# Reshaping a minibinder against a bacterial PIN domain protein

Our target is a PIN domain-containing protein from bacteria.

Target sequence: MKRYLLDTHLIYWWMTADTRLGKATQEIIEQSEIVVSAASIWEMVLKNARGKLPLPPGTITEQFEAQDFVLLPILPRHIEAVRSLACAHADPFDRLLIAQSQDERLTLLTRDAAMLELRLDGVVKG

Starting binder: SPELEEEKRRQRELIERVFAGGERRFREDFGDDPYAKEFVRDIKRLLLQRVERGDVDIPEEELLEHVDDGIGMMRRIKAAEQ

The predicted pose of the binder on its target:
């Protein structure tokens, strides 16, 4: 079974049942082991606190666990791995996701054109 | 400045109008569920806090998107409970 780490936009589109997620990506999510990084949760919490996106009251991780998504913590080795990334992508959350995907041998699923333009093995369009 | 305070007033009025409709939509879909009520009130509160920090150019389309996202998220939560 293929194991995907979702980028933050795909996670949010899934959480809101947003049609931008698209049928093909919805099917991948339903047929695969899905990993959600604490990095994406952190990014969403920061944006929510600034009023940039809604999040429900209380704990949002229960929604992921209820769907059998695997929660991936941020470990010191993930952070150290950011130093070794050979790519010029500037967004710190995206860089941590890339580093985690490489360290954990996960395929990073994204729709971000900038991430896809990096042409990294294991970063795939979703 | 007097201009900024007037812009804040206009932005608050827009948020209040959009969320009067949004609260009605939440009630239509989720009834008197206290979690849903807290959620829509929290969305509105955070947007009002943005205005107080000087973000006075939030378009109506973005406000409506926040309501839509909140409803979609509540629907997914309710579906998982079944």
């Amino acid at each position: 079974m293929k194991r995907y780490l979702l980028d933050t936009h795909l996670i949010y589109w899934w959480m809101t049942a947003d049609t931008r997620l698209g049928k093909a990506t919805q099917e991948i999510i339903e047929q695969s082991e899905i990993v959600v990084s604490a990095a994406s949760i952190w990014e969403m919490v920061l944006k929510n606190a600034r009023g940039k996106l809604p999040l429900p009251p209380g704990t949002i991780t229960e929604q992921f666990e209820a769907q059998d998504f695997v929660l991936l913590p941020i470990l010191p080795r993930h952070i150290e791995a950011v130093r070794s990334l050979a790519c010029a992508h500037a967004d710190p959350f995206d860089r941590l996701l890339i580093a985690q995907s490489q360290d954990e041998r996960l395929t990073l699923l994204t729709r971000d054109a900038a991430m896809l333009e990096l042409r990294l093995d294991g970063v795939v369009k979703g | 400045s007097p201009e900024l305070e007037e812009e804040k007033r206009r932005q608050r009025e827009l948020i209040e109008r959009v969320f009067a409709g949004g609260e009605r939509r939440f009630r239509e879909d989720f009834g008197d569920d206290p979690y849903a009520k807290e959620f829509v009130r929290d969305i509105k509160r955070l947007l009002l806090q943005r205005v107080e920090r000087g973000d006075v150019d939030i378009p109506e389309e973005e406000l409506l998107e926040h309501v839509d996202d909140g409803i979609g998220m509540m629907r997914r939560i309710k579906a998982a409970e079944q």

Every structure and binding effect we discuss is computed, and none is measured.

## Step 1: Glu65Asp and Ile77Asn

We begin with two substitutions on the binder's third helix. Glu65 forms a salt bridge with target Arg20, near the like charge of Asp18, while Ile77 rests against target Pro56 and Gln63.

Against the parent sequence, our best design so far, this pair likely loses heavily on binding. No reliable bound arrangement emerges. The shorter aspartate may miss its partner, or asparagine may be too polar to cover a proline; we cannot separate the two.

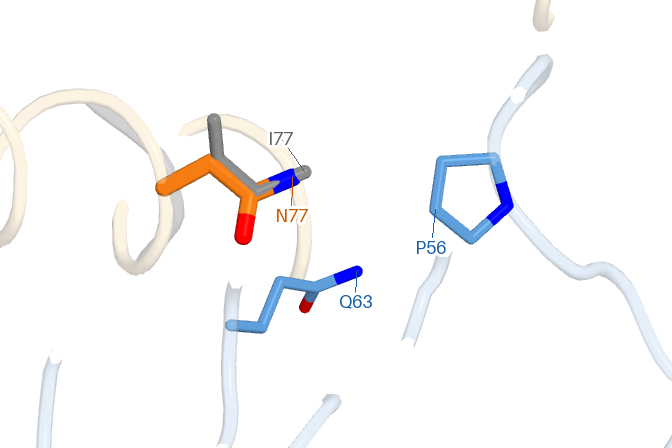
Ile77Asn overlaid on the parent pose, with the old side chain gray, the new one orange, and target Pro56 and Gln63 blue. Each close-up shows one of several predicted models, with close polar atoms joined by dashes; the text goes by what most predictions agree on, which may be fewer bonds.

## Step 2: Tyr35Arg and Arg76Ile

Binder Tyr35, on helix 2, covers target Pro56 and Pro57 and hydrogen-bonds to the latter's backbone. Binder Arg76, on helix 3, lies against target Trp14 and Met15, bonding to the Trp14 backbone.

The double variant is predicted to bind the target far worse, and its placement becomes uncertain. Perhaps a charge suits the proline rings poorly, or the branched isoleucine fits awkwardly in its helix.

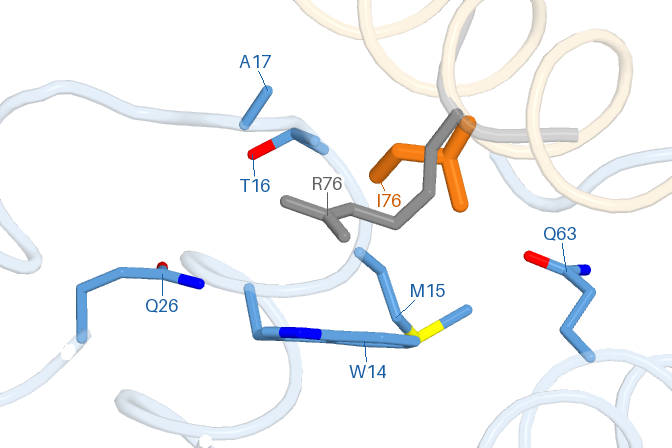
Arg76Ile overlaid on the parent pose, near target Trp14 and Met15.

## Step 3: Gly72Thr

Now consider binder Gly72, where helix 3 just grazes target Met15, Thr16 and Ala17.

In the modelled complex, Gly72Thr is a strongly affinity-reducing change. We get no trustworthy contacts, but glycine has no side chain, so threonine plausibly crowds a spot where the helix must approach closely.

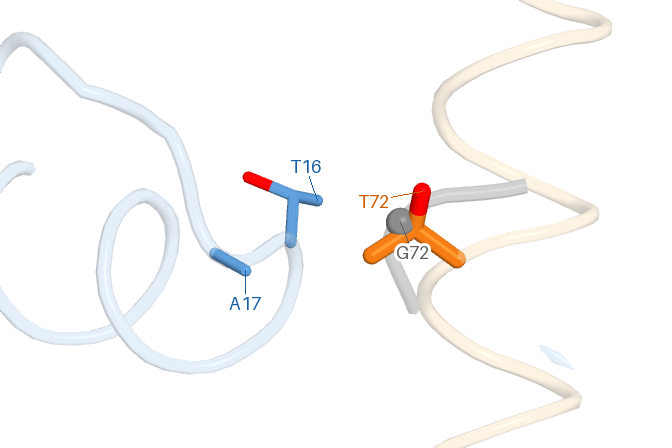
Gly72Thr beside target Thr16 and Ala17.

## Step 4: Arg50Thr

Both chains have an Arg50. The binder's, on helix 2, leans on the target's Arg50 and Gly51 and hydrogen-bonds to the Gly51 backbone, despite the positive target Lys52 nearby.

The expected effect of Arg50Thr on affinity is severely detrimental. The binder has no convincing position, probably because threonine is too short to reach that backbone.

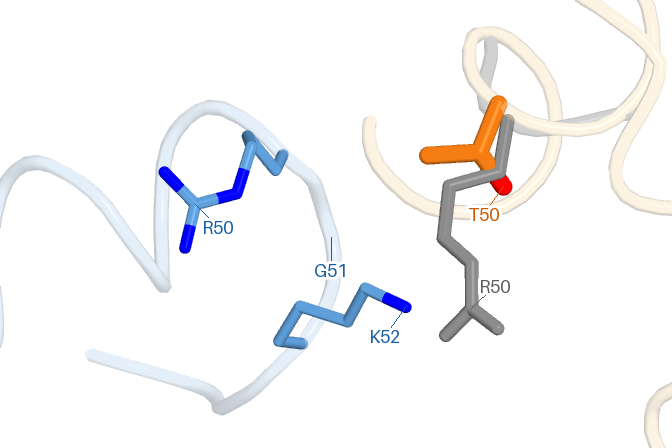
Arg50Thr overlaid on the parent pose, with target Arg50, Gly51 and Lys52.

## Step 5: Arg53Tyr and Met73Arg

Binder Arg53, on helix 2, hydrogen-bonds to the backbone of target Arg50. Binder Met73, on helix 3, nestles among target Tyr12, Met15, Leu55 and Pro56.

Compared with the parent sequence, this pair likely loses by a wide margin, leaving no dependable complex. Burying a charge among those hydrophobic residues is a natural suspect, though losing the Arg53 bond could also matter.

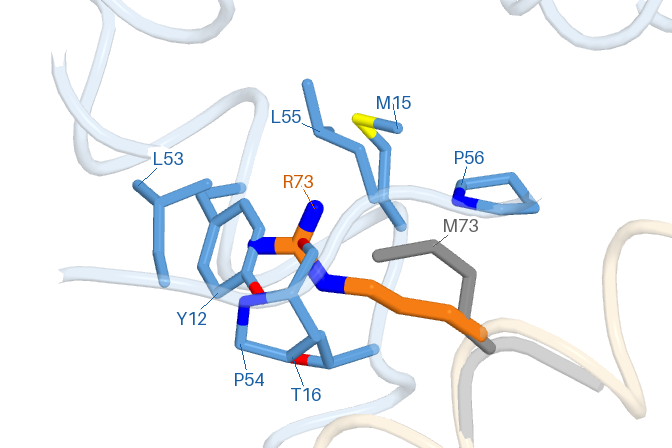
Met73Arg overlaid on the parent pose, among target Tyr12, Met15, Leu55 and Pro56.

## Step 6: Leu46Gln

On helix 2, binder Leu46 presses against target Asn48.

The Leu46Gln variant is predicted to bind the target better, and it becomes our parent sequence. Glutamine hydrogen-bonds to both the backbone and the side chain of Asn48. A neutral amide seems to suit this polar neighbour better than a hydrocarbon does.

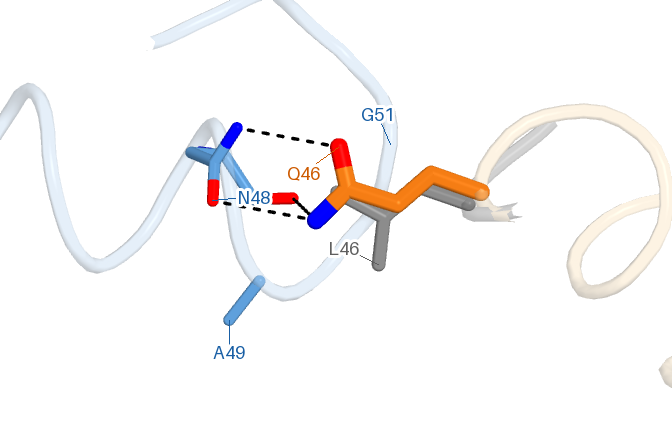
Leu46Gln with target Asn48, Ala49 and Gly51.

## Step 7: Gln46Glu

We stay at binder position 46, exchanging the amide that bonds to target Asn48 for a carboxylate.

Gln46Glu is computed to be sharply affinity-reducing, with no well-defined binding mode. Notice that the shape hardly changes. Glutamate, however, cannot donate hydrogen bonds, and its negative charge may be unwelcome beside the target's carbonyl oxygens.

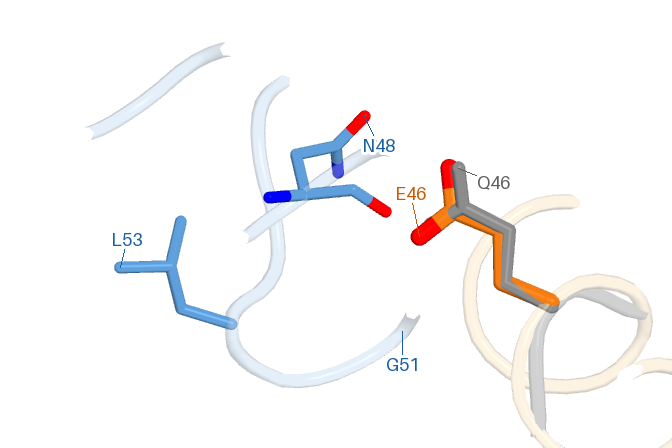
Gln46Glu overlaid on the parent pose, near target Asn48, Gly51 and Leu53.

## Step 8: His66Gln

Binder His66, on helix 3, touches target Lys52 and Pro54 and hydrogen-bonds to the Lys52 backbone.

We expect essentially no effect on affinity from His66Gln, so histidine stays. Glutamine keeps the Pro54 contact and bonds to the backbones of target Gly51 and Lys52, while binder Gln46 loses its backbone bond to Asn48. These shifts may offset one another.

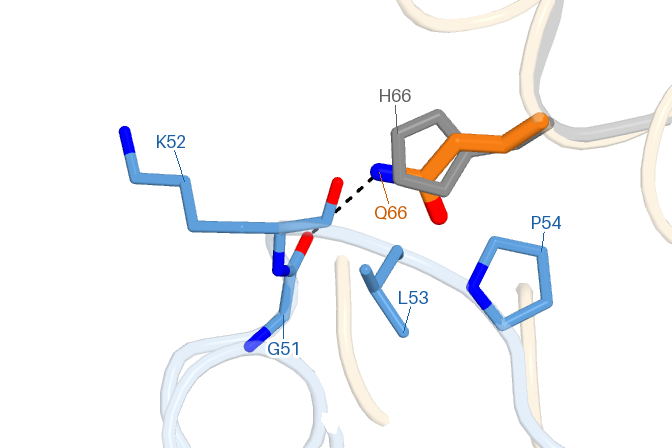
His66Gln beside target Gly51, Lys52 and Pro54.

## Step 9: Glu38Ile and Ile77Val

Binder Glu38, on helix 2, lies against target Pro57, and binder Ile77 meets target Pro56 and Gln63.

Against the parent sequence, these substitutions likely lose badly on binding. Ile38 only brushes Pro57, and Val77 scarcely reaches Gln63. Binder Gln46 also loses its backbone bond, and binder Arg50 its packing against target Lys52. Looser coverage of the prolines may be responsible, through either substitution or both.

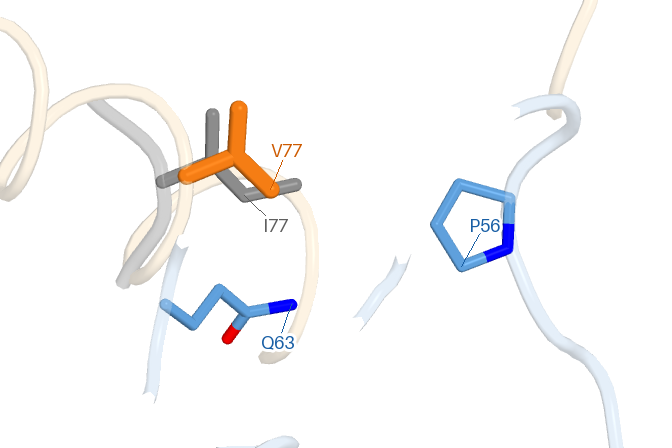
Ile77Val with target Pro56 and Gln63.

## Step 10: Glu38Tyr and Arg50Glu

Here binder Glu38, next to target Pro57, changes together with binder Arg50, which runs along target Arg50, Gly51 and Lys52.

This variant is predicted to bind much worse, and it cannot be placed reliably. You might expect glutamate to attract Lys52, but it cannot donate arginine's hydrogen bond to the Gly51 backbone. That reading agrees with step 4, although the bulky tyrosine may contribute.

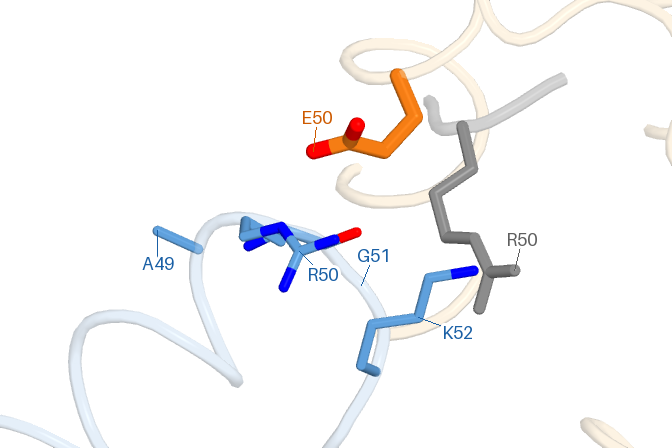
Arg50Glu near target Arg50, Gly51 and Lys52.

## Step 11: Phe39His and Leu47Met

Both positions lie on binder helix 2. Phe39 spreads across target Pro54, Leu55, Pro56 and Pro57, whereas Leu47 only skims target Gly51.

In the modelled complex, the pair is strongly affinity-reducing, and no clear docking survives. I suspect the smaller, more polar histidine covers that hydrophobic loop poorly, but neither substitution is tested alone.

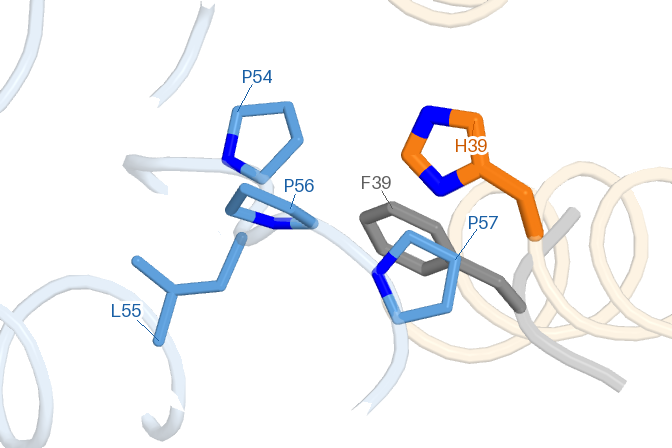
Phe39His against the target loop from Pro54 to Pro57.

## Step 12: Arg27Glu and Lys37Leu

Binder Arg27, on helix 1, and Lys37, on helix 2, make no lasting contact with the target.

No appreciable effect on affinity is expected, and we keep the parent sequence. The new residues do not engage the target either, which probably explains why so large a change in charge is tolerated.

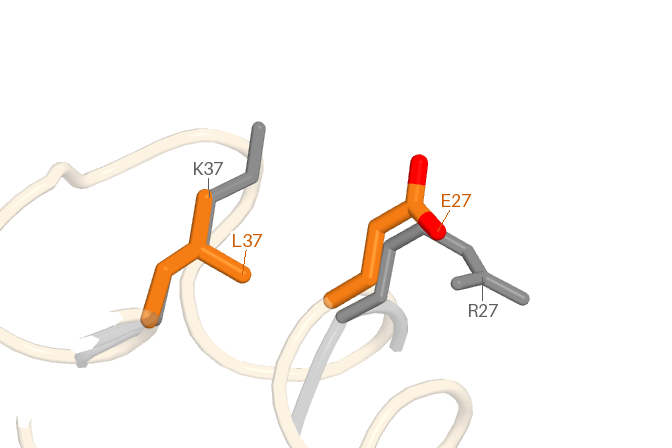
Arg27Glu and Lys37Leu, with no target residue close enough to show.

## Step 13: Asp69Ala and Met73Trp

On helix 3, binder Asp69 contacts target Tyr12, Thr16 and Pro54, near the negative Asp18. Binder Met73 sits among target Tyr12, Met15, Thr16, Leu55 and Pro56.

Against the parent sequence, this pair likely wins on binding, and we carry both forward. Trp73 keeps methionine's contacts, reaches target Gln63, and hydrogen-bonds to Tyr12 and the Pro54 backbone. Ala69 retains its packing without the charge. Elsewhere, binder Arg76 gains contact with target Gln67, and binder Glu65 loses its salt bridge. Fuller packing or reduced repulsion could explain the gain.

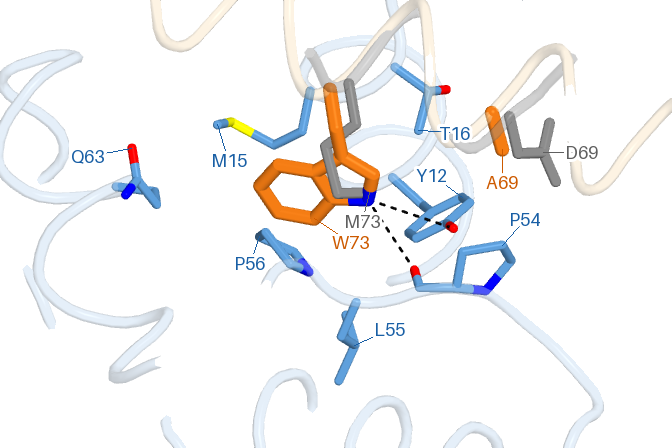
Met73Trp and Asp69Ala among target Tyr12, Met15, Pro54, Pro56 and Gln63.

## Step 14: Ala69Asp

Now binder Ala69, against target Tyr12, Thr16 and Pro54, reverts to aspartate while Trp73 remains.

The Ala69Asp variant is predicted to bind about as well, so alanine stays. Aspartate keeps the same contacts and again approaches target Asp18, while binder Glu65 regains its bridge to target Arg20. This separates the previous pair for us: tryptophan probably supplies the improvement.

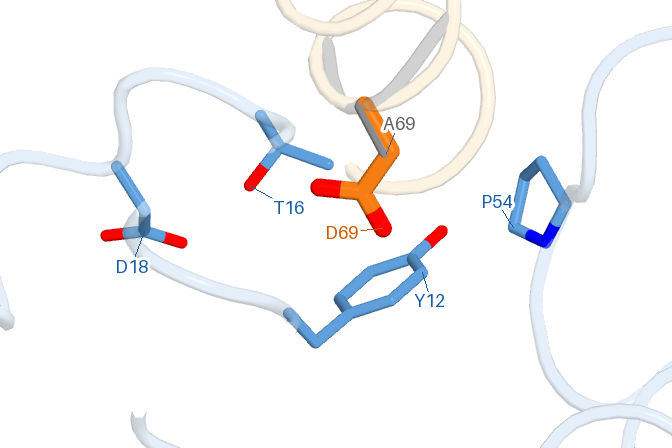
Ala69Asp with target Tyr12, Thr16, Asp18 and Pro54.

## Step 15: Gln46Asn

This substitution shortens binder Gln46, the hydrogen-bonding partner of target Asn48, by one carbon.

Gln46Asn is computed to be affinity-neutral and is not retained. Asparagine makes only glancing contact with target Asn48 and Gly51. So those bonds seem dispensable, at least with Trp73 present, and being polar but uncharged may matter more.

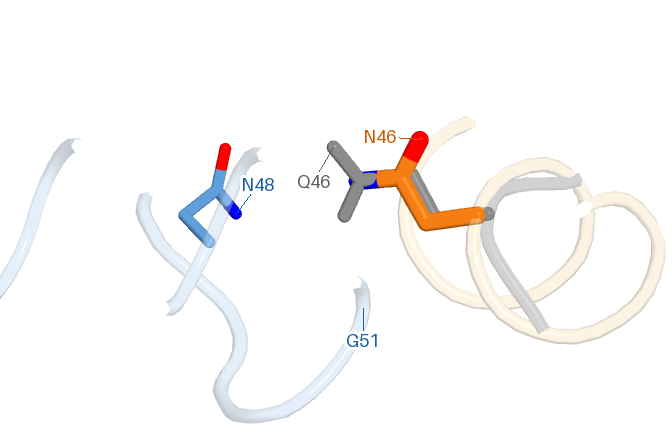
Gln46Asn near target Asn48 and Gly51.

## Step 16: Arg76Leu

Binder Arg76 bonds to the backbone of target Trp14 and rests on Trp14, Met15 and Gln67.

We expect little effect on affinity from Arg76Leu, and the parent sequence stands. Leucine gives up Trp14 but still touches Met15 and Gln67, suggesting that nonpolar packing suffices here.

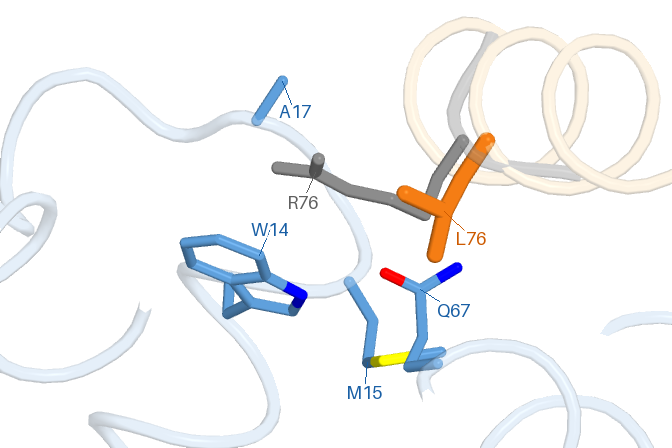
Arg76Leu with target Trp14, Met15 and Gln67.

## Step 17: His66Asn and Ala69Asn

Binder His66 now bonds to the backbones of target Gly51 and Lys52 and touches Pro54. Binder Ala69 meets target Tyr12, Thr16 and Pro54.

Against the parent sequence, this pair likely ties on binding, and neither is kept. Asn66 retains only Pro54, Asn69 only Tyr12 and Thr16, and binder Glu65 recovers its salt bridge. Either that compensates, or the lost contacts contribute little.

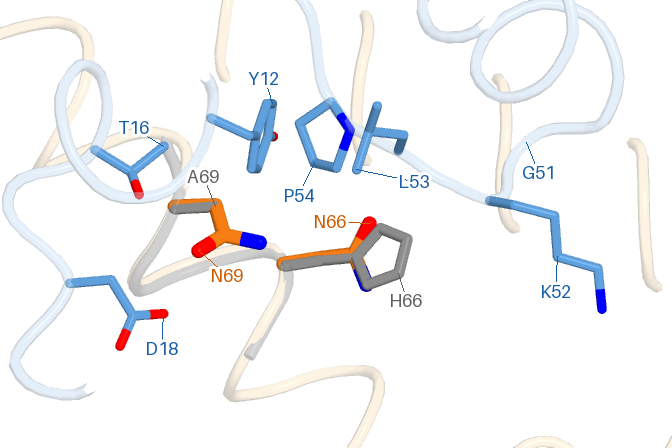
Ala69Asn and His66Asn near target Tyr12, Thr16, Lys52 and Pro54.

## Step 18: Tyr35Leu

We return to binder Tyr35, which covers target Pro56 and Pro57 and bonds to the Pro57 backbone.

The Tyr35Leu variant is predicted to bind about equally well, and tyrosine stays. Leucine touches only Pro57, so a modest hydrophobic contact appears sufficient in this parent sequence.

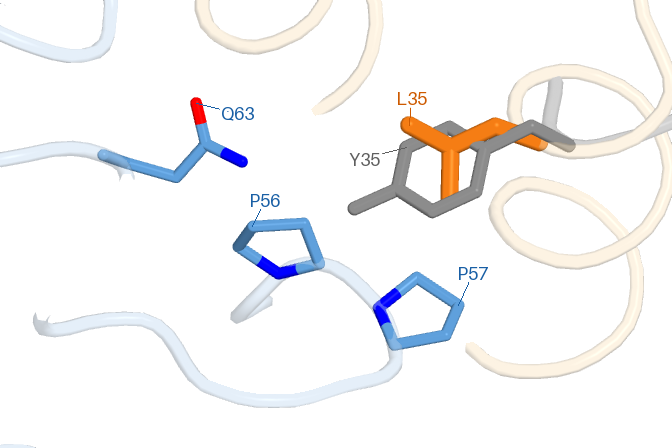
Tyr35Leu beside target Pro56, Pro57 and Gln63.

## Step 19: Ala69Gln

Binder Ala69, facing target Tyr12, Thr16 and Pro54, becomes a longer, polar glutamine.

In the modelled complex, Ala69Gln is affinity-neutral, leaving the parent sequence unchanged. Glutamine keeps the same neighbours, and binder Glu65 again pairs with target Arg20, near Asp18. The position seems to accommodate varied side chains.

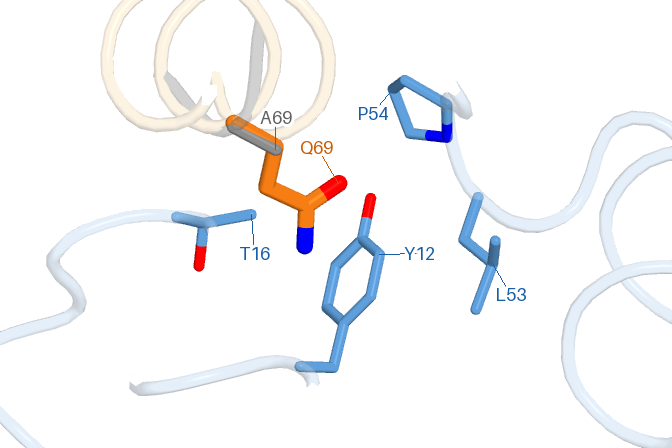
Ala69Gln with target Tyr12, Thr16 and Pro54.

## What this target wants from a binder

Our best design carries Leu46Gln, Asp69Ala and Met73Trp, and is predicted to bind far better than the start.

Final binder: SPELEEEKRRQRELIERVFAGGERRFREDFGDDPYAKEFVRDIKRQLLQRVERGDVDIPEEELLEHVDAGIGWMRRIKAAEQ

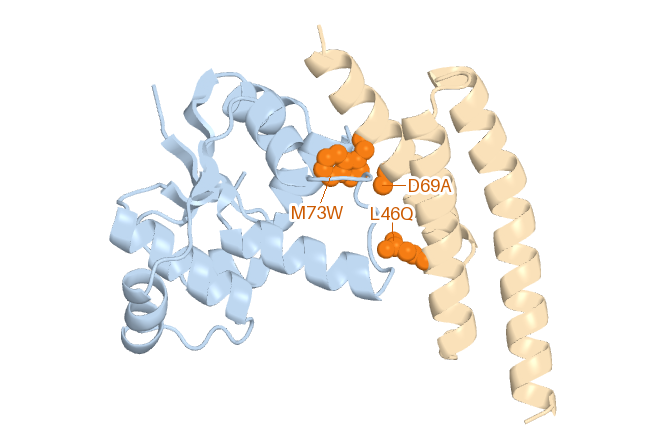
The final complex, with the target pale blue, the binder pale orange, and the substituted side chains as orange spheres.

So what should you take away? The predictions favor hydrophobic coverage of the target's Pro54 to Pro57 loop and neighbouring Tyr12 and Met15. On the binder, that means tryptophan at 73 and, judging from paired substitutions, phenylalanine at 39 and isoleucine at 77. They also favor glycine at 72, an arginine at 50 that reaches the target's backbone, and a neutral amide at 46.

Binder positions 66 and 69 look permissive, 35 and 76 each accept leucine, and the Glu65 salt bridge appears optional. The predictions argue against added bulk at 72, a short side chain at 50 and a negative charge at 46. More tentatively, they discourage placing charged or polar residues at 35, 39, 73 and 77, where the binder covers the target's hydrophobic surface.